# Side-chain swaps in a minibinder for mannose-6-phosphate isomerase

The target is a cupin-superfamily protein from Bacillota, annotated as mannose-6-phosphate isomerase. The sequence used here may be a single domain of it.

Target sequence: MYSPYGQYPCNKMYLSSGYPDFMGNVPENAYPNVYGNNYPYSRHTGWRDYGPEPFVVNIEDAAKMNQNFRTALWTGNHLQLTLMSLDVGEDIGLEMHPDVDQFIRIEQGQGIVVMGDNPNILNFQQWVYADYAIFIPAGKWHNLINTGHVPLKLYSIYAPPQHPPGTIHPTRADAMASEEYH

The site is mostly strand and loop. It includes the target's stretch from P119 to Q125, the nonpolar residues L94, I112, V114 and I145, the polar N143 and T147, and the charged D91 and R172.

Starting binder: RRLAFLKGYIVDKDGNKEEQPLVKMIKDTPKAKEEAIKQFIKDVKEYAKEKGKKMVPEVTIELQ

Computed backbone of the complex, before any changes:
């Protein structure tokens, strides 16, 4: 007899060895629970920066569950991965990183990416969808806009790291305010 | 509030309109549009001239 609610036991904060043992004990998934084991101003996300320690996660699930505009998930010495969520009509913001290559993978939704050498004349434009990869060379002006009707879920890799370790921006406004002080 | 794209096109050396537009993002307000369109037309003409090409005379506005 199966409980209709027992199929997904996975969002618990529970320590495990990472290896199954006898009796089918499997490690908990890397997903944080929803009880606010994150930074003080983000009550409902469980993700935090797990770098530079060894870390394994289902990145599609992490990106889809993330509700912050930006959450640094893993920061090492040479690369940084952040999760991002853009509300409908929201954009990352037109910006350029002179010394950082950036990779973006779309996990949910659709958008349009624009790039160029001149912020006033962007000469690259592409529609992007789930499973699309976006490569942004250092020095290239770029923006990504959610043109769909659901949240745009993605992760971004910066090489080298762009944001302080442990960065969480609950909203786009928080991200813009943080950049102003930095 | 909402972003709008100003789009301009250039004609390549064979006389064909190039598929990729030149884009400038602006705020979707009447004042922002008026000033931005004038400047964008100038910028696209200069860009095309530097490439030995010509601008299609019209620009379009697309909400994003």
């Amino acid at each position: 007899m199966y409980s209709p609610y027992g199929q997904y036991p996975c969002n618990k904060m529970y320590l495990s060895s990472g290896y199954p043992d006898f009796m089918g004990n499997v490690p908990e998934n890397a997903y944080p629970n929803v009880y606010g084991n994150n930074y003080p101003y983000s009550r409902h996300t469980g993700w935090r920066d797990y770098g530079p320690e060894p870390f394994v996660v289902n990145i599609e699930d992490a990106a889809k569950m993330n509700q912050n505009f930006r959450t640094a998930l893993w920061t090492g010495n040479h690369l940084q991965l952040t999760l991002m969520s853009l509300d409908v009509g929201e954009d990352i913001g037109l910006e350029m990183h002179p010394d950082v290559d950036q990779f973006i993978r779309i996990e949910q939704g659709q958008g349009i990416v624009v790039m160029g050498d001149n912020p006033n004349i962007l000469n690259f434009q592409q529609w992007v969808y789930a499973d699309y990869a976006i490569f942004i060379p250092a020095g290239k002006w770029h923006n990504l806009i959610n043109t769909g009707h659901v949240p745009l879920k993605l992760y971004s890799i910066y090489a080298p790291p762009q944001h302080p370790p442990g960065t969480i921006h609950p909203t786009r406004a928080d991200a813009m305010a943080s950049e102003e002080y930095h | 509030r909402r972003l709008a794209f100003l789009k301009g096109y250039i004609v390549d050396k064979d006389g064909n309109k190039e598929e990729q537009p030149l884009v400038k993002m602006i705020k979707d307000t009447p004042k922002a549009k008026e000033e931005a369109i004038k400047q964008f037309i100038k910028d696209v003409k200069e860009y095309a001239k530097e490439k030995g090409k010509k601008m299609v005379p019209e620009v379009t506005i697309e909400l994003q």

The binder has 64 residues, so any higher residue number belongs to the target. Its second strand pairs with the backbone of target L122, its first strand lies against I112, V114 and I145, and its helix covers I121. All structures and outcomes here are computed, and none has been checked by experiment.

## Round 1: M25Q

Binder M25, on the second strand, packs against target L94, L122 and N143. With glutamine in its place, computed binding goes up, and this variant becomes the current lead. Q25 keeps the L94 contact, gives up L122 and forms a hydrogen bond to N143. An amide probably suits this partly polar spot better than methionine does.

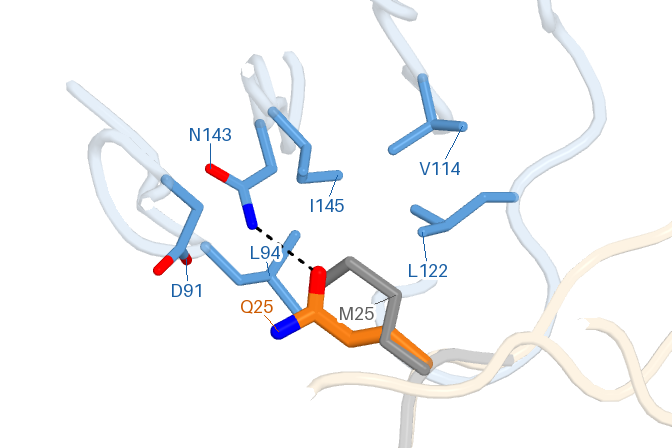
M25Q near target L94, L122 and N143, with the old side chain gray, the new one orange and target residues blue. Only one of the repeated predictions is pictured each time, with dashes for its possible hydrogen bonds; the text follows the consensus of the predictions, so the two can differ.

## Round 2: E62M

E62, on the binder's third strand, has no lasting contact with the target. The methionine variant comes out far behind in the prediction and cannot be placed reliably on the target. The contacts offer no explanation for this.

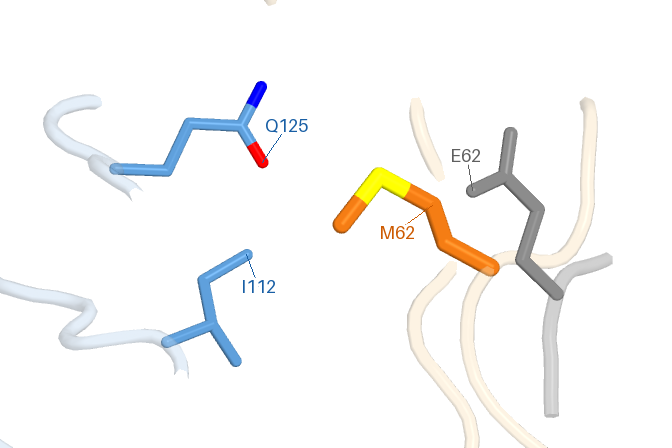
E62M with target I112 and Q125.

## Round 3: Q64L

The binder's C-terminal Q64 only grazes target I112, I145 and T147. Leucine makes the modelled interaction stronger and is carried forward. L64 packs against I145, although Q25 loses its L94 contact. The gain likely comes from giving the target's isoleucine a nonpolar partner.

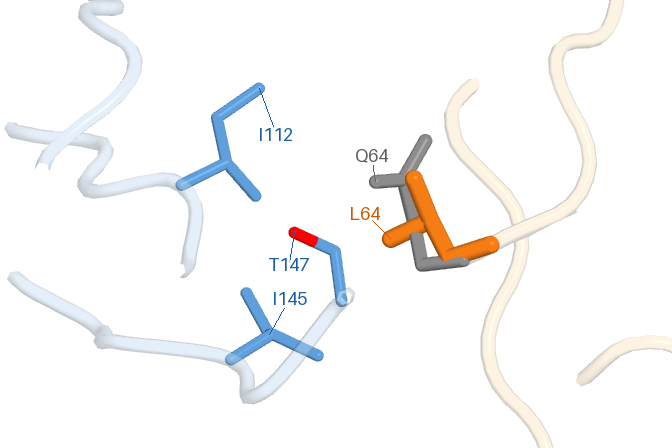
Q64L with target I112, I145 and T147.

## Round 4: Q20V

Q20 sits in a binder loop and hydrogen-bonds to the backbone of target Q125. After the swap to valine, computed binding drops steeply, leaving no dependable pose. Valine's side chain cannot make that bond, which may be part of the reason.

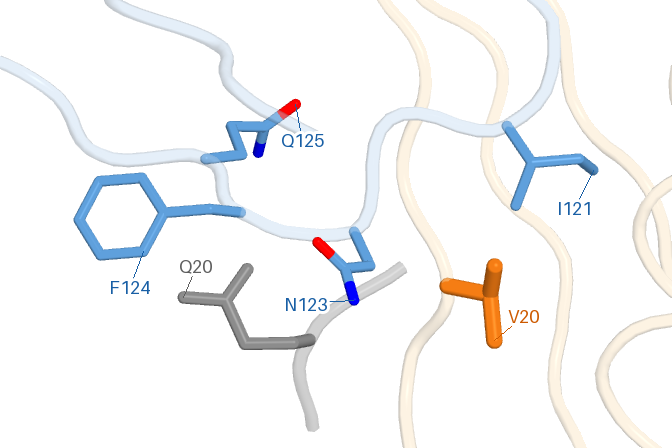
Q20V overlaid on the earlier design's pose, with target N123, F124 and Q125.

## Round 5: L22F

L22, on the binder's second strand, rests against target I121 and N123. Phenylalanine falls well behind in the prediction, and the binder's placement becomes uncertain. A rigid ring may be too bulky for the space that leucine fills.

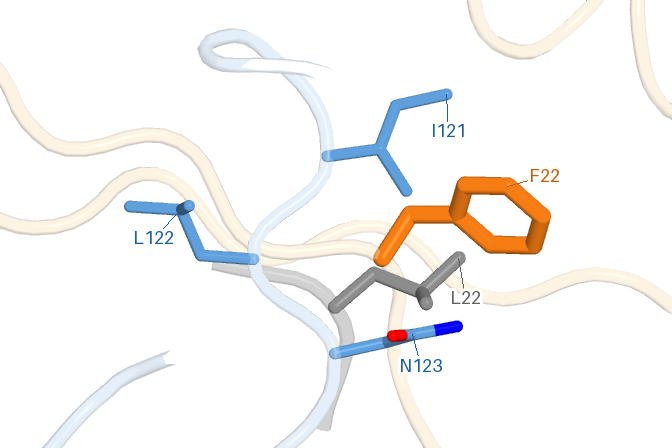
L22F with target I121, L122 and N123.

## Round 6: R1Y/L3Y/Q25E/D43I

In the current lead, R1 lies near the target's similarly charged R172, L3 packs against D91, Q25 bonds to N143, and D43 touches I121. With all four replaced, the modelled interaction gets much weaker and no trustworthy pose emerges. Glutamate at 25 would bring negative charge near D91, and tyrosine at 3 adds bulk, but no single swap can be blamed.

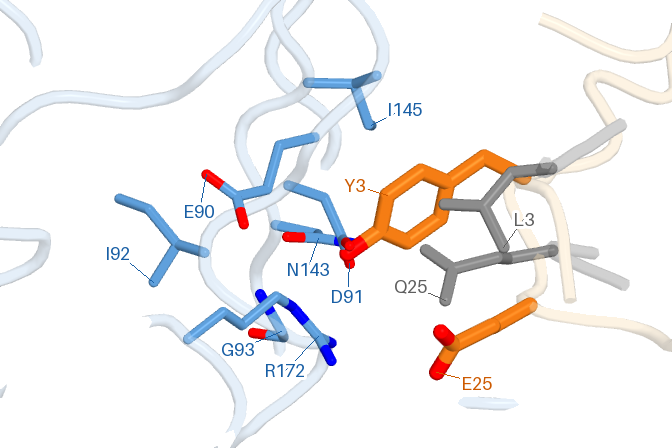
L3Y and Q25E overlaid on the earlier design's pose, with target D91, N143, I145 and R172.

## Round 7: V23R

Binder V23 makes the backbone hydrogen bond that pairs the second strand with target L122. Arginine sends computed binding sharply down. R23 keeps the pairing and both touches and bonds to Q125, while Q20 and P21 also find new bonds there. However, F5 leaves I112, K7 loses Q125, and Q20 loses its bond to the target backbone. The long, charged side chain seems to disturb its neighbors.

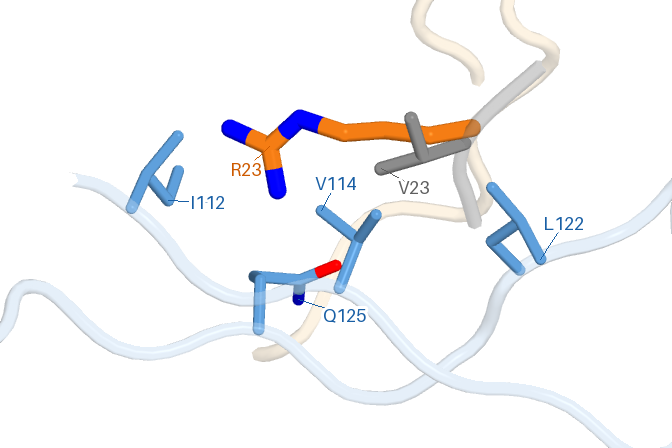
V23R with target I112, V114, L122 and Q125.

## Round 8: Q20R

This swap puts arginine in place of the glutamine that bonds to the backbone of target Q125. The variant lands far behind in the prediction, without a well-defined pose. Arginine can donate hydrogen bonds yet fares poorly, as valine does, so glutamine's size and neutral amide may both matter.

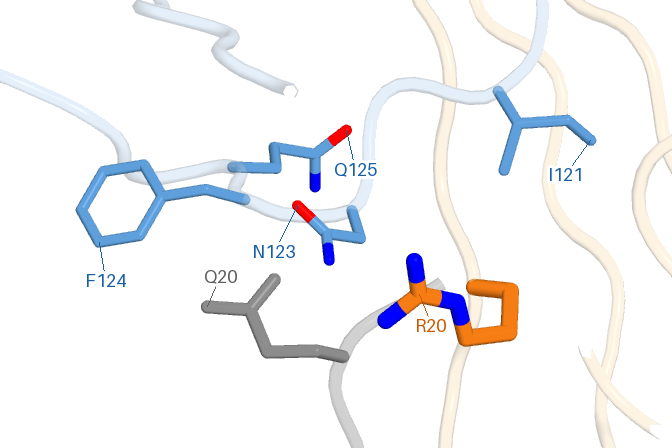
Q20R overlaid on the earlier design's pose, with target N123, F124 and Q125.

## Round 9: V23L/K27E/D28N/E62M

Of these binder residues, only V23 is in steady contact with the target, through its backbone bond to L122. Together the swaps come out ahead in the prediction, and all four enter the current lead.

L23 keeps the pairing and packs against Q125, M62 brushes I112 and Q125, and E27 and N28 make no lasting contact. Elsewhere, R2 gains a salt bridge to D91 while approaching R172, and L3 reaches I145. F5 loses I112 and K7 loses Q125. The added packing and salt bridge may explain the gain, but no one swap earns the credit. E62M fares badly alone, so its effect appears to depend on context.

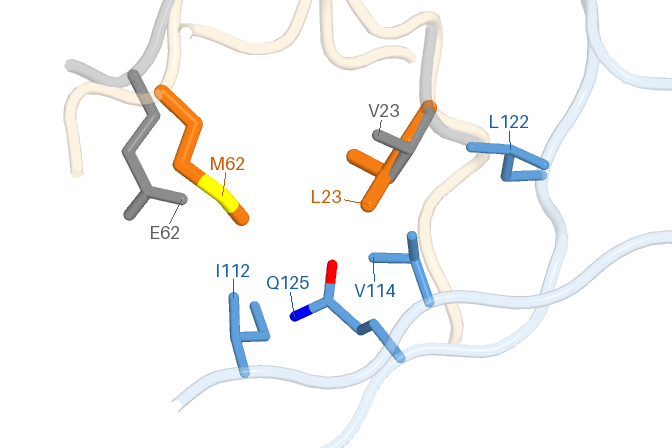
V23L and E62M with target I112, V114, L122 and Q125.

## Round 10: D43M

D43, on the binder's helix, lies against target I121. The modelled interaction is far weaker with methionine, even though M43 keeps I121 and also reaches N120. The contacts do not account for the drop.

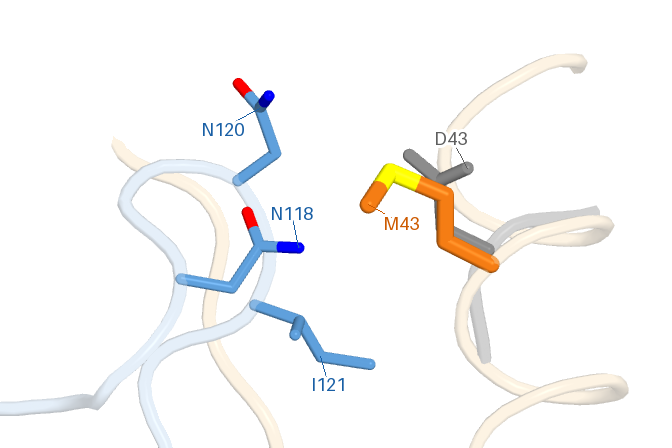
D43M with target N118, N120 and I121.

## Round 11: K24H

K24, on the binder's second strand, packs against target N120 and hydrogen-bonds to it. Histidine leaves computed binding about level, so the current lead keeps its lysine. H24 still touches N120 and now bonds to its backbone, which suggests that one polar contact can stand in for the other.

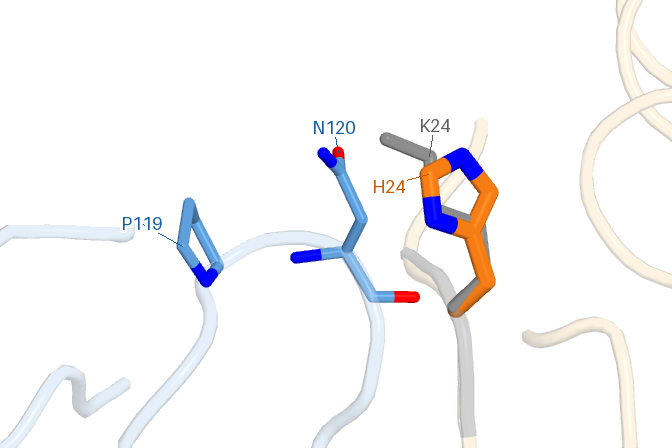
K24H with target P119 and N120.

## Round 12: P21R/K24L/Q25M/M62K

Binder P21 packs against target Q125, K24 bonds to N120, Q25 bonds to N143 and again touches L94, and M62 skims I112 and Q125. The combined variant trails by a wide margin in the prediction and has no reliable pose. It removes the polar groups facing N120 and N143 along with the loop's proline, and these effects cannot be separated.

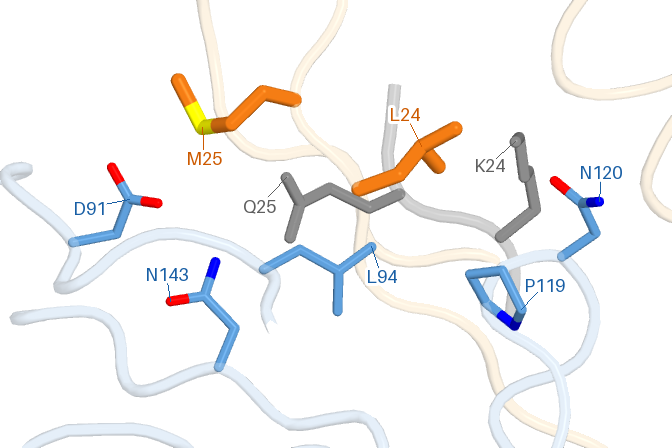
Q25M and K24L overlaid on the earlier design's pose, with target L94, N120 and N143.

## Round 13: L23R

L23 pairs with the backbone of target L122 and leans on Q125. With arginine here, computed binding goes down a long way. R23 retains both contacts and adds a hydrogen bond to Q125, but binder L3 and F5 both lose I145. As in round 7, the extra bond appears to come at the cost of nonpolar packing by the first strand.

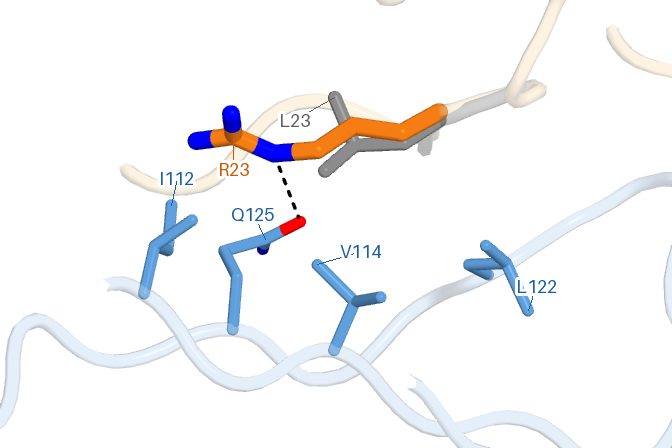
L23R with target I112, V114, L122 and Q125.

## Round 14: L23G

Glycine removes the leucine side chain that lies against target Q125. The modelled interaction gets much weaker. The backbone bond to L122 survives and P21 gains one to Q125, but F5 moves from I145 to L122 and Q125. On the helix, F40 loses I121 and Y47 loses its bond to N123. F5 may be shifting into the vacated space, and glycine's flexibility could also loosen the strand.

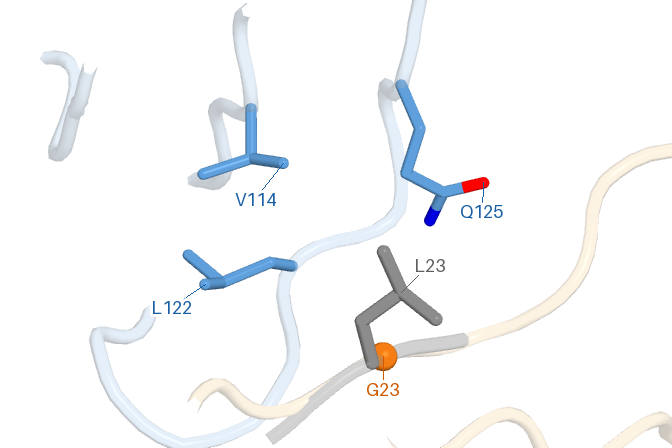
L23G with target V114, L122 and Q125.

## Round 15: K24Y

Tyrosine replaces the lysine that touches and bonds to target N120. This variant comes out behind in the prediction. Y24 packs against N120 but makes no hydrogen bond. Since histidine keeps a bond and holds level, the missing bond is a plausible cause.

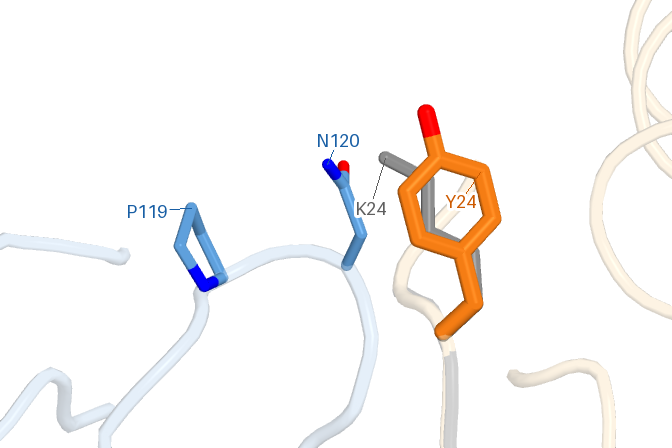
K24Y with target P119 and N120.

## Round 16: R2K

R2, near the binder's N-terminus, forms a salt bridge with target D91 and sits close to R172. Computed binding goes down with lysine. K2 has no persistent contact, and L3 loses I145. The charge is unchanged, so arginine's longer reach and broad guanidinium group are probably what hold D91.

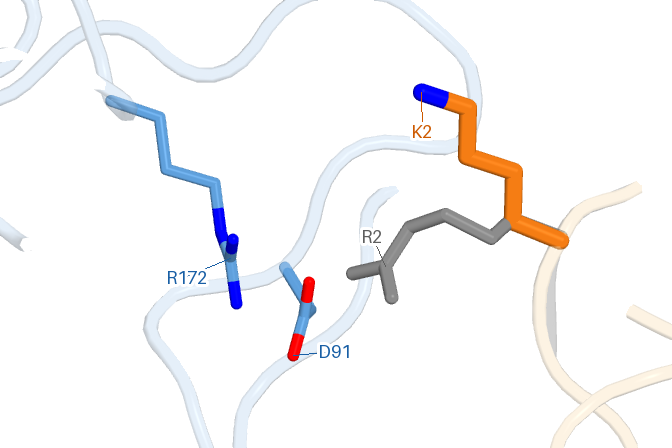
R2K with target D91 and R172.

## Round 17: L3K

L3, on the binder's first strand, packs against target D91 and I145. Lysine makes the modelled interaction far weaker. K3 keeps both contacts and forms a salt bridge with D91, but R2 loses its own bridge and L64 comes off I145. The swap seems to trade one salt bridge for another while sacrificing nonpolar packing.

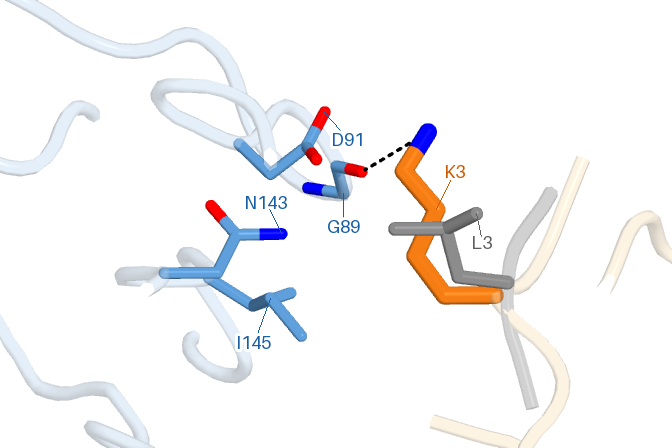
L3K with target D91, N143 and I145.

## Round 18: P21S

P21, in the loop leading into the binder's second strand, rests on target Q125. Serine puts the variant far behind in the prediction, with its pose left in doubt. Proline's ring likely provides both a packing surface and a stiff entry into the strand.

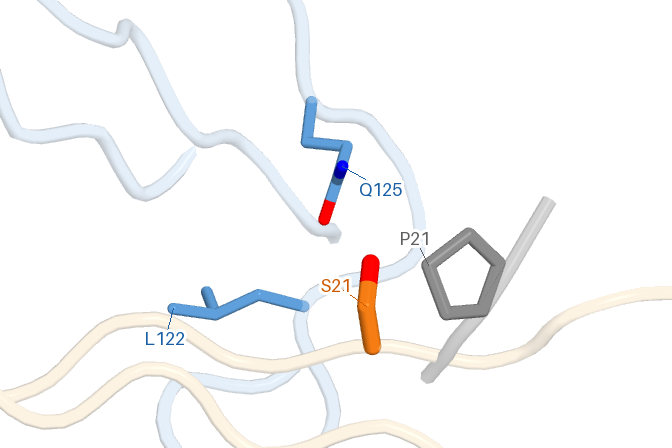
P21S overlaid on the earlier design's pose, with target L122 and Q125.

## The resulting design

The best design is the lead from round 9, carrying V23L/M25Q/K27E/D28N/E62M/Q64L. Its computed binding is far above that of the start, and its interface is predicted with confidence.

Final binder: RRLAFLKGYIVDKDGNKEEQPLLKQIENTPKAKEEAIKQFIKDVKEYAKEKGKKMVPEVTIMLL

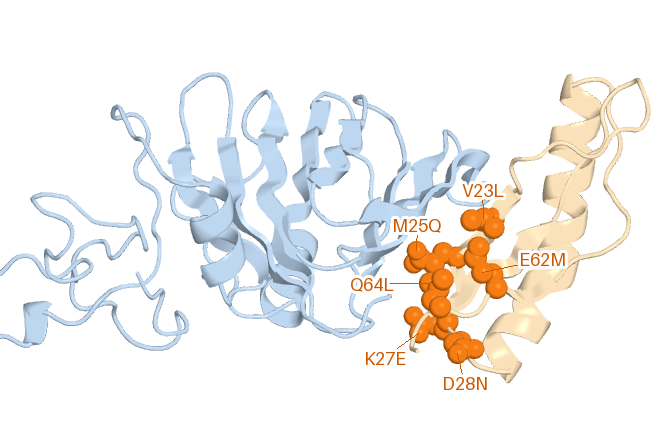
The whole final complex, with the target pale blue, the binder pale orange and side chains that differ from the start as orange spheres.

## What this target wants from a binder

The predictions favor a binder strand paired with target L122 through position 23, with a medium-sized aliphatic side chain there: leucine in the best design, valine before it. Along that strand they favor leucine at 22 against I121 and N123, lysine or histidine at 24 to bond with N120, and glutamine at 25 for N143. In the preceding loop, Q20 and P21 do better than the replacements tried, although Q20 has no steady contact in the final model.

On either side of the strand, the predictions favor mostly nonpolar cover. Binder L3, F5 and L64 gather around target I145, while F40, D43, V44 and Y47 surround I121, with Y47 also bonding to N123. F5, F40, V44 and Y47 are never swapped, so their roles rest on contacts alone. Target D91 is best met by arginine at 2.

The swaps to avoid, by these predictions, are arginine or glycine at 23, phenylalanine at 22, tyrosine at 24, methionine at 43, lysine at 2 or 3, and methionine at 62 on its own. A new hydrogen bond or salt bridge tends not to pay when existing packing on I112 or I145 is all that shifts to make room for it.